# Changes to a helical minibinder against bis(5'-nucleosyl)-tetraphosphatase

The starting design was a 69-residue minibinder that lay against asymmetrical bis(5'-nucleosyl)-tetraphosphatase with two helices. All structures and shifts in binding described here were computed, and none was measured.

Target: MPVEKSAGAVIFSRADKKVDERSFVSPRRSAPVIEYLLLHYQAGHWDFPKGNIEKGEKLEETVKREVKEETGIEDIKFISGFKESIKYFYKLKGRNVFKTVTFFLAEAETKKVKISWEHIDYQWLPYQEAIAQLTFKNAKEILKKANHFLSKKGV

Starting design: QDKEEIREYLRFVRKVKQMFQDAQYFLRQNGWLFKGEDDRKAYKEILQKIEKVLEALQEIEEALEKALQ

Computed backbone of the complex, before any changes:
């Protein structure tokens, strides 16, 4: 059976919220909140950035390229030791084509996003809201593993 | 260069193909929502049409890959 391979990333940010100049409230920077980047795909589902591995690319190169193409974010820092895959299939000419998607975990240095034509919208969400927003169970499982991994690393 | 333009077309075709793969996956995961004879018939027809689109996209992808050889 043919196998298609893709790579993507769970992207998170620890950046502090900016204080609005018109706010009368003192800075509320006790600790950064971990937020995950979710993309609203044209097909209607919420998922992570990902795409096909091109000839000659290492997985991390694919991830950097796809994240830049889909979100405009160029500076991401991979979190060592996280590499999780999902497998599924789709039907083509009455046959199963297996697809494997390998996800990395990476920190974005900016929360500024410019979505591509592939997407309707984007959101930065803390874990509980992100888990609820994701459409597919396999994506929810990847996020659970990523969030757990970050908690064990003392993020 | 002509090959770089072909690579850009190939990336575009793969993205469109991925969109239809996602649609097929979503429908197959939610087939239980289509109850009754008319709904089941429509479900099968939609899946068949999505598969035909994927076949055409696969053929386009293969032609573009061959052009890059």
């Amino acid at each position: 059976m043919p196998v298609e391979k893709s790579a993507g990333a769970v992207i998170f940010s620890r950046a502090d919220k900016k204080v609005d100049e018109r706010s009368f409230v003192s800075p509320r920077r006790s600790a950064p909140v971990i937020e995950y980047l979710l993309l609203h795909y044209q097909a209607g589902h919420w998922d992570f950035p990902k795409g096909n591995i091109e000839k000659g690319e290492k997985l991390e190169e694919t991830v950097k390229r796809e994240v830049k193409e889909e979100t405009g974010i160029e500076d991401i820092k991979f979190i060592s030791g996280f590499k999780e895959s999902i497998k599924y299939f789709y039907k083509l000419k009455g046959r199963n084509v297996f697809k494997t998607v390998t996800f990395f975990l990476a920190e974005a240095e900016t929360k500024k996003v410019k979505i591509s034509w592939e997407h309707i919208d984007y959101q930065w969400l803390p874990y509980q809201e992100a888990i609820a927003q994701l459409t597919f169970k396999n994506a929810k499982e990847i996020l659970k593993k990523a969030n757990h991994f970050l908690s064990k690393k003392g993020v | 260069q002509d090959k770089e333009e072909i690579r850009e077309y190939l990336r575009f075709v793969r993205k469109v193909k991925q969109m239809f793969q996602d649609a097929q996956y979503f429908l197959r995961q939610n087939g239980w929502l289509f109850k009754g004879e008319d709904d089941r018939k429509a479900y099968k027809e939609i899946l068949q049409k999505i598969e035909k689109v994927l076949e055409a996209l696969q053929e386009i992808e293969e032609a573009l890959e061959k052009a890059l050889q």

Helix 1 made most of the contacts, running from the target's acidic E66, E70 and E118, past W117, to Y88, Y90 and F136. Helix 2 rested on the target's strand and loop from Y90 to G94. Each step changed binder residues in the parent, the best design up to that point.

## Step 1: K15R, E51Y

K15 had formed salt bridges with the target's E66, E70 and E118, while E51 hydrogen-bonded to the backbone of the target's K93 and G94. The variant scored far below the parent, with no reliable pose. Tyrosine may have been too bulky for the loop, though either change could have been responsible.

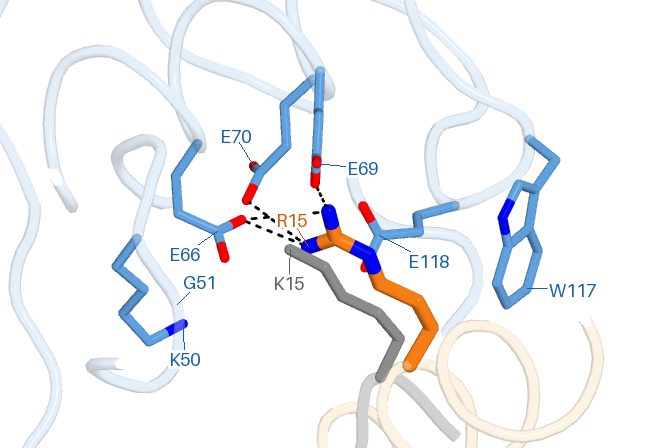
K15R near the target's E66, E70, W117 and E118, with the old side chain gray, the new one orange and target residues blue. Only one of the repeated predictions is pictured each time, with dashes for its possible hydrogen bonds; the text counts only contacts that most of the models share.

## Step 2: R11F, R14N, F26M, Q58E

R11 had paired with the target's E54, and R14 grazed N52 and E54. F26 lay against the target's T135 and F136, and Q58 against L92. Predicted affinity decreased sharply, and the binder's placement became uncertain. Losing positive charge beside an acidic surface was one plausible cause.

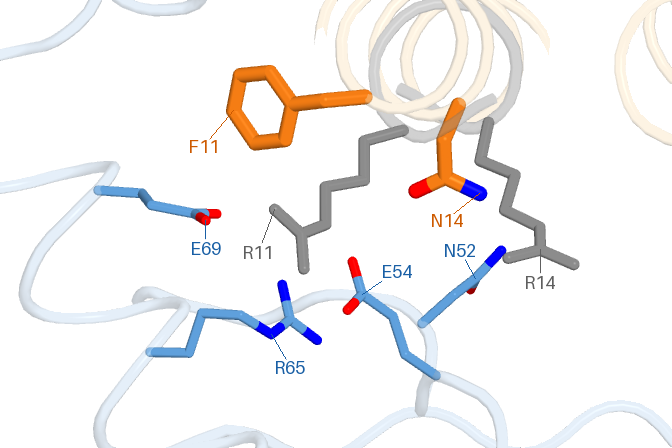
R11F and R14N near the target's N52, E54, R65 and E69.

## Step 3: K15R, Q21N, R28I, E51D

K15 had faced the target's acidic cluster, and Q21 hydrogen-bonded to its E4, Y90 and K99. R28 and E51 bonded to the target's backbone, at F89 and at K93 and G94 respectively. This combination scored far below the parent and gave no dependable complex. Asparagine and aspartate, each a carbon shorter than the residue replaced, may have fallen short of their partners.

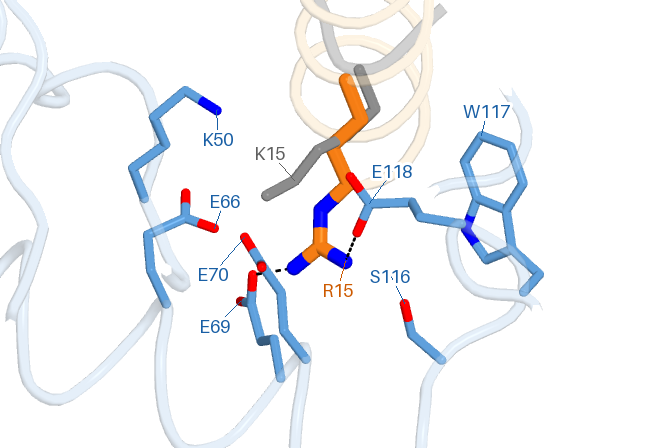
K15R among the target's E66, E69, E70, W117 and E118.

## Step 4: Q18N, R28L

Q18 had hydrogen-bonded to the target's Y88 and K99, and R28 to the backbone of F89. Predicted affinity was essentially unchanged, so the parent stayed. N18 kept the target's K99 and exchanged Y88 for N52, while L28 made no lasting contact. Either R28 mattered little or the two effects canceled.

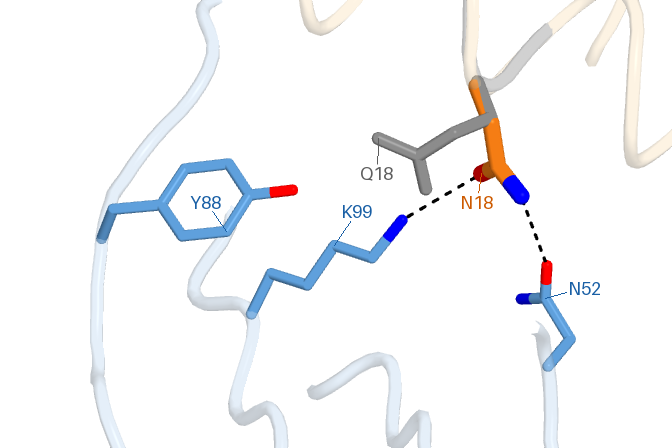
Q18N with the target's N52, Y88 and K99.

## Step 5: R11D, R14T, K15T

R11 and R14 had sat by the target's E54, and K15 by E66, E70 and E118. Predicted affinity decreased steeply, and no trustworthy pose emerged. Removing these positive charges and adding a negative one probably left the binder poorly matched to the target's glutamates.

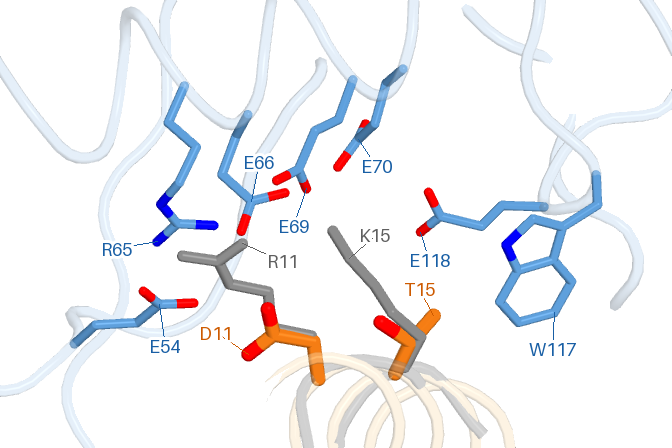
K15T and R11D, overlaid on the parent's pose, near the target's E54, E66, E70 and E118.

## Step 6: Q18N, A23M, A42K

Q18 had bonded to the target's Y88 and K99, whereas neither alanine had a steady contact. The variant scored above the parent and replaced it. N18 again reached the target's N52 and K99, and K15 gained a salt bridge with E69, but M23 and K42 made no persistent contact. Similar gains had appeared in step 4 without benefit, so the contacts did not explain the improvement.

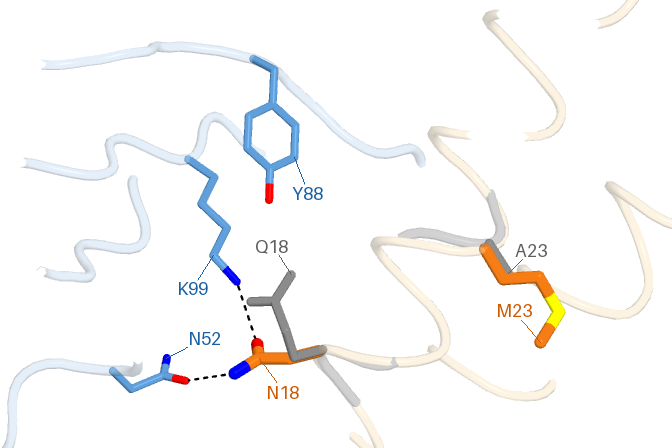
Q18N and A23M, with the target's N52, Y88 and K99.

## Step 7: Q24A, Y25M

Q24 had lain against the target's Y90 and K91 and bonded to the K91 backbone. Y25 touched the target's Y88 and F136 and hydrogen-bonded to N138. Predicted affinity decreased. A24 only brushed Y90, and M25 kept the aromatic neighbors without the N138 bond. The lost hydrogen bonds likely contributed.

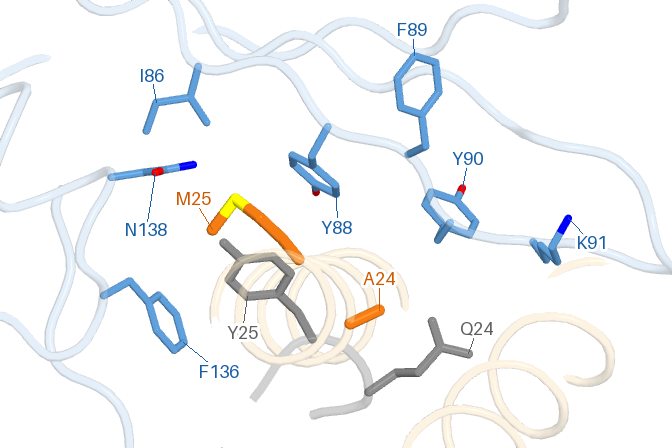
Y25M and Q24A with the target's Y88, Y90, K91, F136 and N138.

## Step 8: R14H, Q21R, R28L

R14 had skimmed the target's N52, Q21 bonded to E4, Y90 and K99, and R28 to the F89 backbone. The result scored far below the parent, without a credible pose. Since R28L had been tolerated in step 4, suspicion fell on the other changes, particularly a long, positive arginine beside the target's K99.

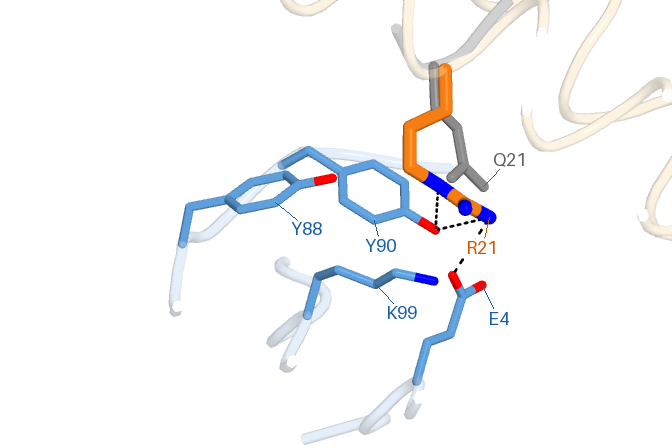
Q21R near the target's E4, Y88, Y90 and K99.

## Step 9: F12L, K17R, N18L, R28T

F12 had rested on the target's W117, K17 paired with E4, N18 bonded to N52 and K99, and R28 to the F89 backbone. This variant scored below the parent. L12 kept W117, and R17 kept E4 while adding a bond to Y90. L18 instead lay against the target's K50 and G51, and T28 lost contact. Giving up the hydrogen bonds at position 18 may have been the main cost.

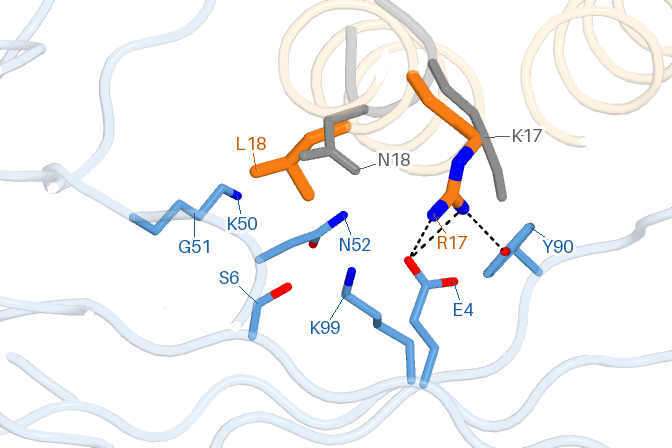
N18L and K17R with the target's E4, K50, G51, N52, Y90 and K99.

## Step 10: D22N, F26R, R28K, E51K

D22 had engaged the target's H45 and K50, and F26 covered T135 and F136. R28 and E51 bonded to the target's backbone at either end of the F89 to G94 stretch. A large decrease in predicted affinity followed, with no settled pose. Arginine on a hydrophobic patch and lysine near the target's K91 and K93 were both plausible liabilities.

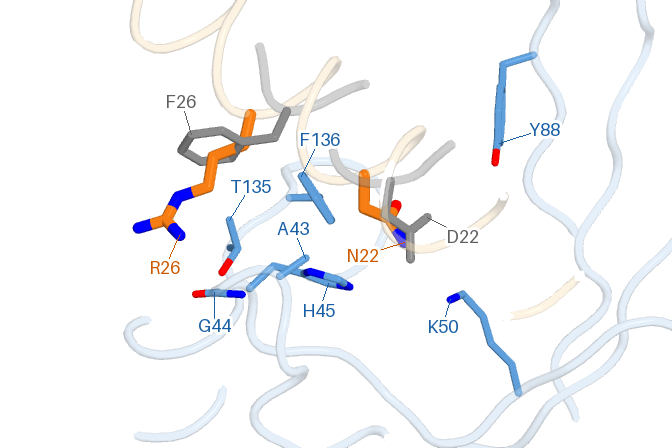
D22N and F26R near the target's H45, K50, T135 and F136.

## Step 11: R11K, F12M, Q21L

R11 had paired with the target's E54, F12 touched W117, and Q21 bonded to E4, Y90 and K99. The variant scored far below the parent. K11 and M12 retained their main partners, but L21 merely rested on Y90, and the binder's Q24 lost its hold on the target's K91. Stranded polar groups around position 21 seemed the likeliest cause.

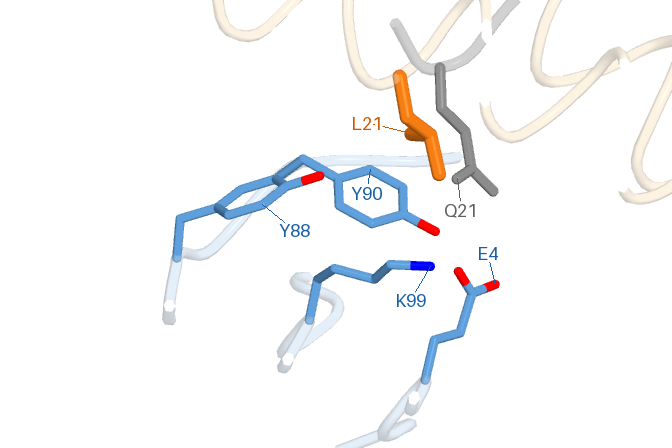
Q21L with the target's E4, Y88, Y90 and K99.

## Step 12: N18V, F26Q

N18 had bonded to the target's N52 and K99, and F26 lay on T135 and F136. Predicted affinity decreased greatly, leaving the pose unresolved. Valine's side chain cannot hydrogen-bond and glutamine offers little nonpolar surface, so each may have mismatched its site.

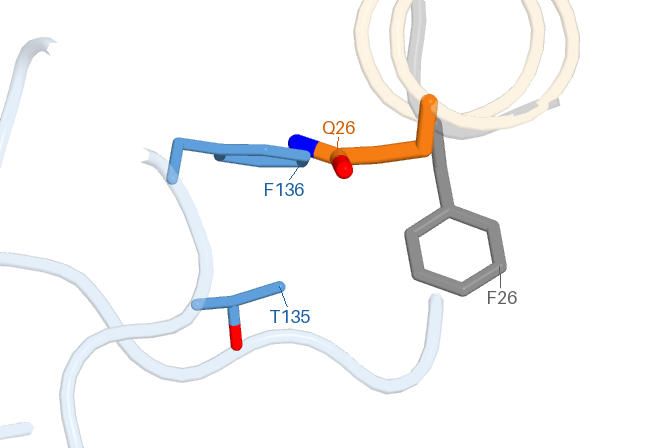
F26Q, overlaid on the parent's pose, near the target's T135 and F136.

## Step 13: N18Y, D22Y, E51Q

N18 had contacted the target's N52 and K99, D22 its H45 and K50, and E51 its K91 to G94 segment. The design scored far below the parent and could not be placed with confidence. Tyrosines on neighboring helical turns may have crowded the interface.

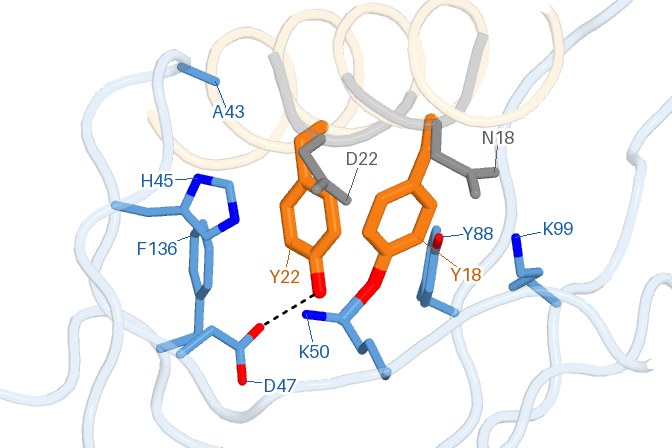
D22Y and N18Y near the target's H45, K50, Y88 and K99.

## Step 14: M19L, D22A

M19 had touched the target's Q42 and W117, while D22 hydrogen-bonded to H45 and formed a salt bridge with K50. Predicted affinity increased, and this became the parent. L19 fitted against the target's Y41, A43 and W117, and A22 still touched H45. Better nonpolar packing may have helped, as may sparing a carboxylate the cost of shedding water.

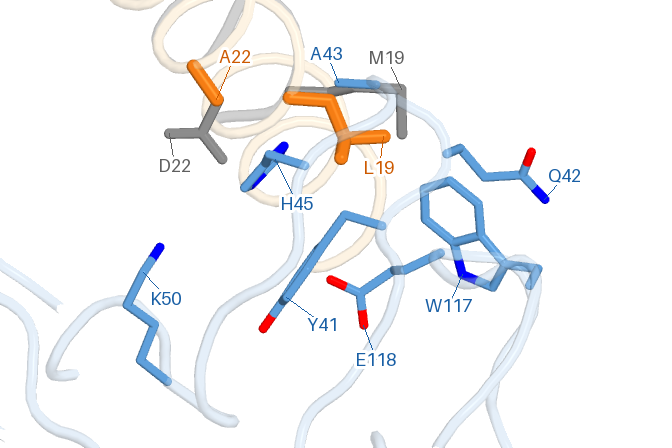
M19L and D22A with the target's Y41, A43, H45, K50 and W117.

## Step 15: K3R, Q21E, F26W, I46T

Q21 had bonded to the target's E4, Y90 and K99, and F26 lay on T135 and F136. K3 and I46 had no steady contacts. The variant scored above the parent, and all four changes were carried forward. E21 kept the Y90 bond and formed a salt bridge with K99, despite the target's nearby E4. W26 rested on F136, while R3 and T46 stayed off the interface. The new charge pair or the larger ring could have accounted for the gain.

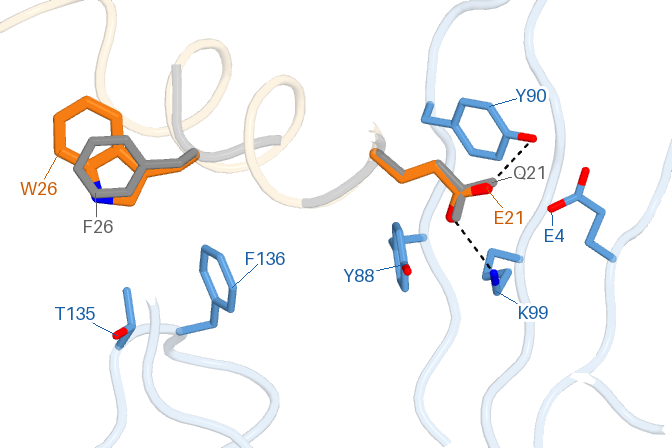
Q21E and F26W with the target's E4, Y90, K99, T135 and F136.

## Step 16: L19S, R28E

L19 had nestled against the target's Y41 and A43, and R28 now lay on K91 despite their like charges. Predicted affinity decreased. S19 only grazed A43, the binder's M23 lost the contact it had acquired there, and E28 hardly reached K91. Lost hydrophobic packing probably outweighed any relief of repulsion.

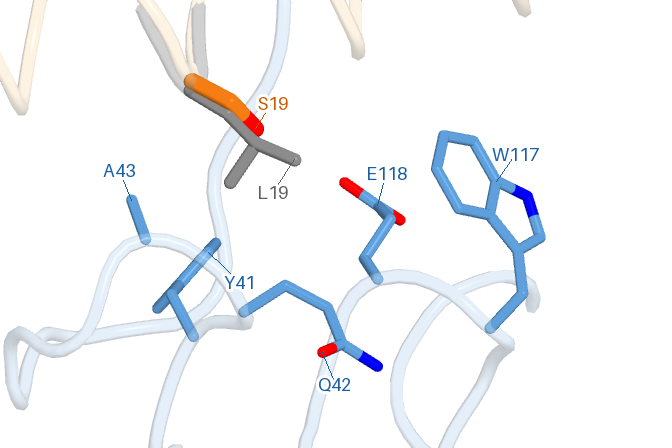
L19S near the target's Y41, Q42, A43 and W117.

## The resulting design

The best design came from step 15 and carried K3R, Q18N, M19L, Q21E, D22A, A23M, F26W, A42K and I46T. It scored far above the start, with a confidently predicted interface.

Final design: QDREEIREYLRFVRKVKNLFEAMQYWLRQNGWLFKGEDDRKKYKETLQKIEKVLEALQEIEEALEKALQ

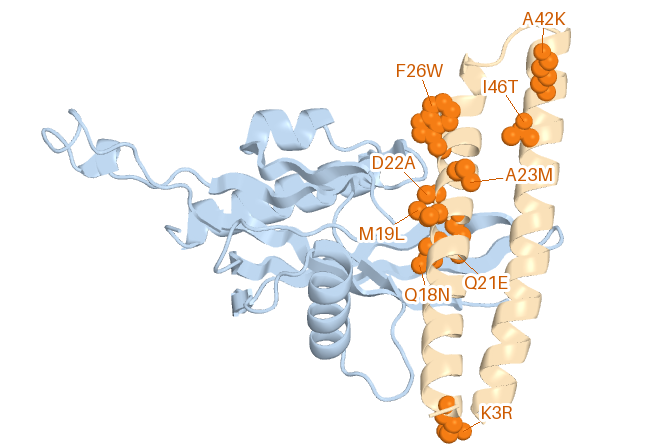
The whole final complex, with the target pale blue, the binder pale orange and side chains that differ from the start as orange spheres.

## What this target wants

No change was tested alone, so these preferences are inferences. The predictions favored positive binder residues at 11 and 15, facing the target's E54, E66, E69 and E118. Position 18 suited an amide that could bond to the target's K99, and position 21 suited glutamine or glutamate, reaching Y90 and K99.

Nonpolar packing came from the binder's F12 on the target's W117, L19 and M23 around A43, a small A22 on H45, and an aromatic ring at 26 on F136. The binder's Q24, Y25 and E51 supplied hydrogen bonds to the target's K91 backbone, N138 and the K93–G94 backbone. Position 28 appeared less critical.

The predictions argued against stripping positive charge from binder positions 11, 14 and 15, or placing hydrophobic residues at 18 or 21. They also disfavored variants with a polar residue at 19, a nonaromatic one at 26, tyrosine at 22, arginine at 15 or 21, or any tested replacement for E51.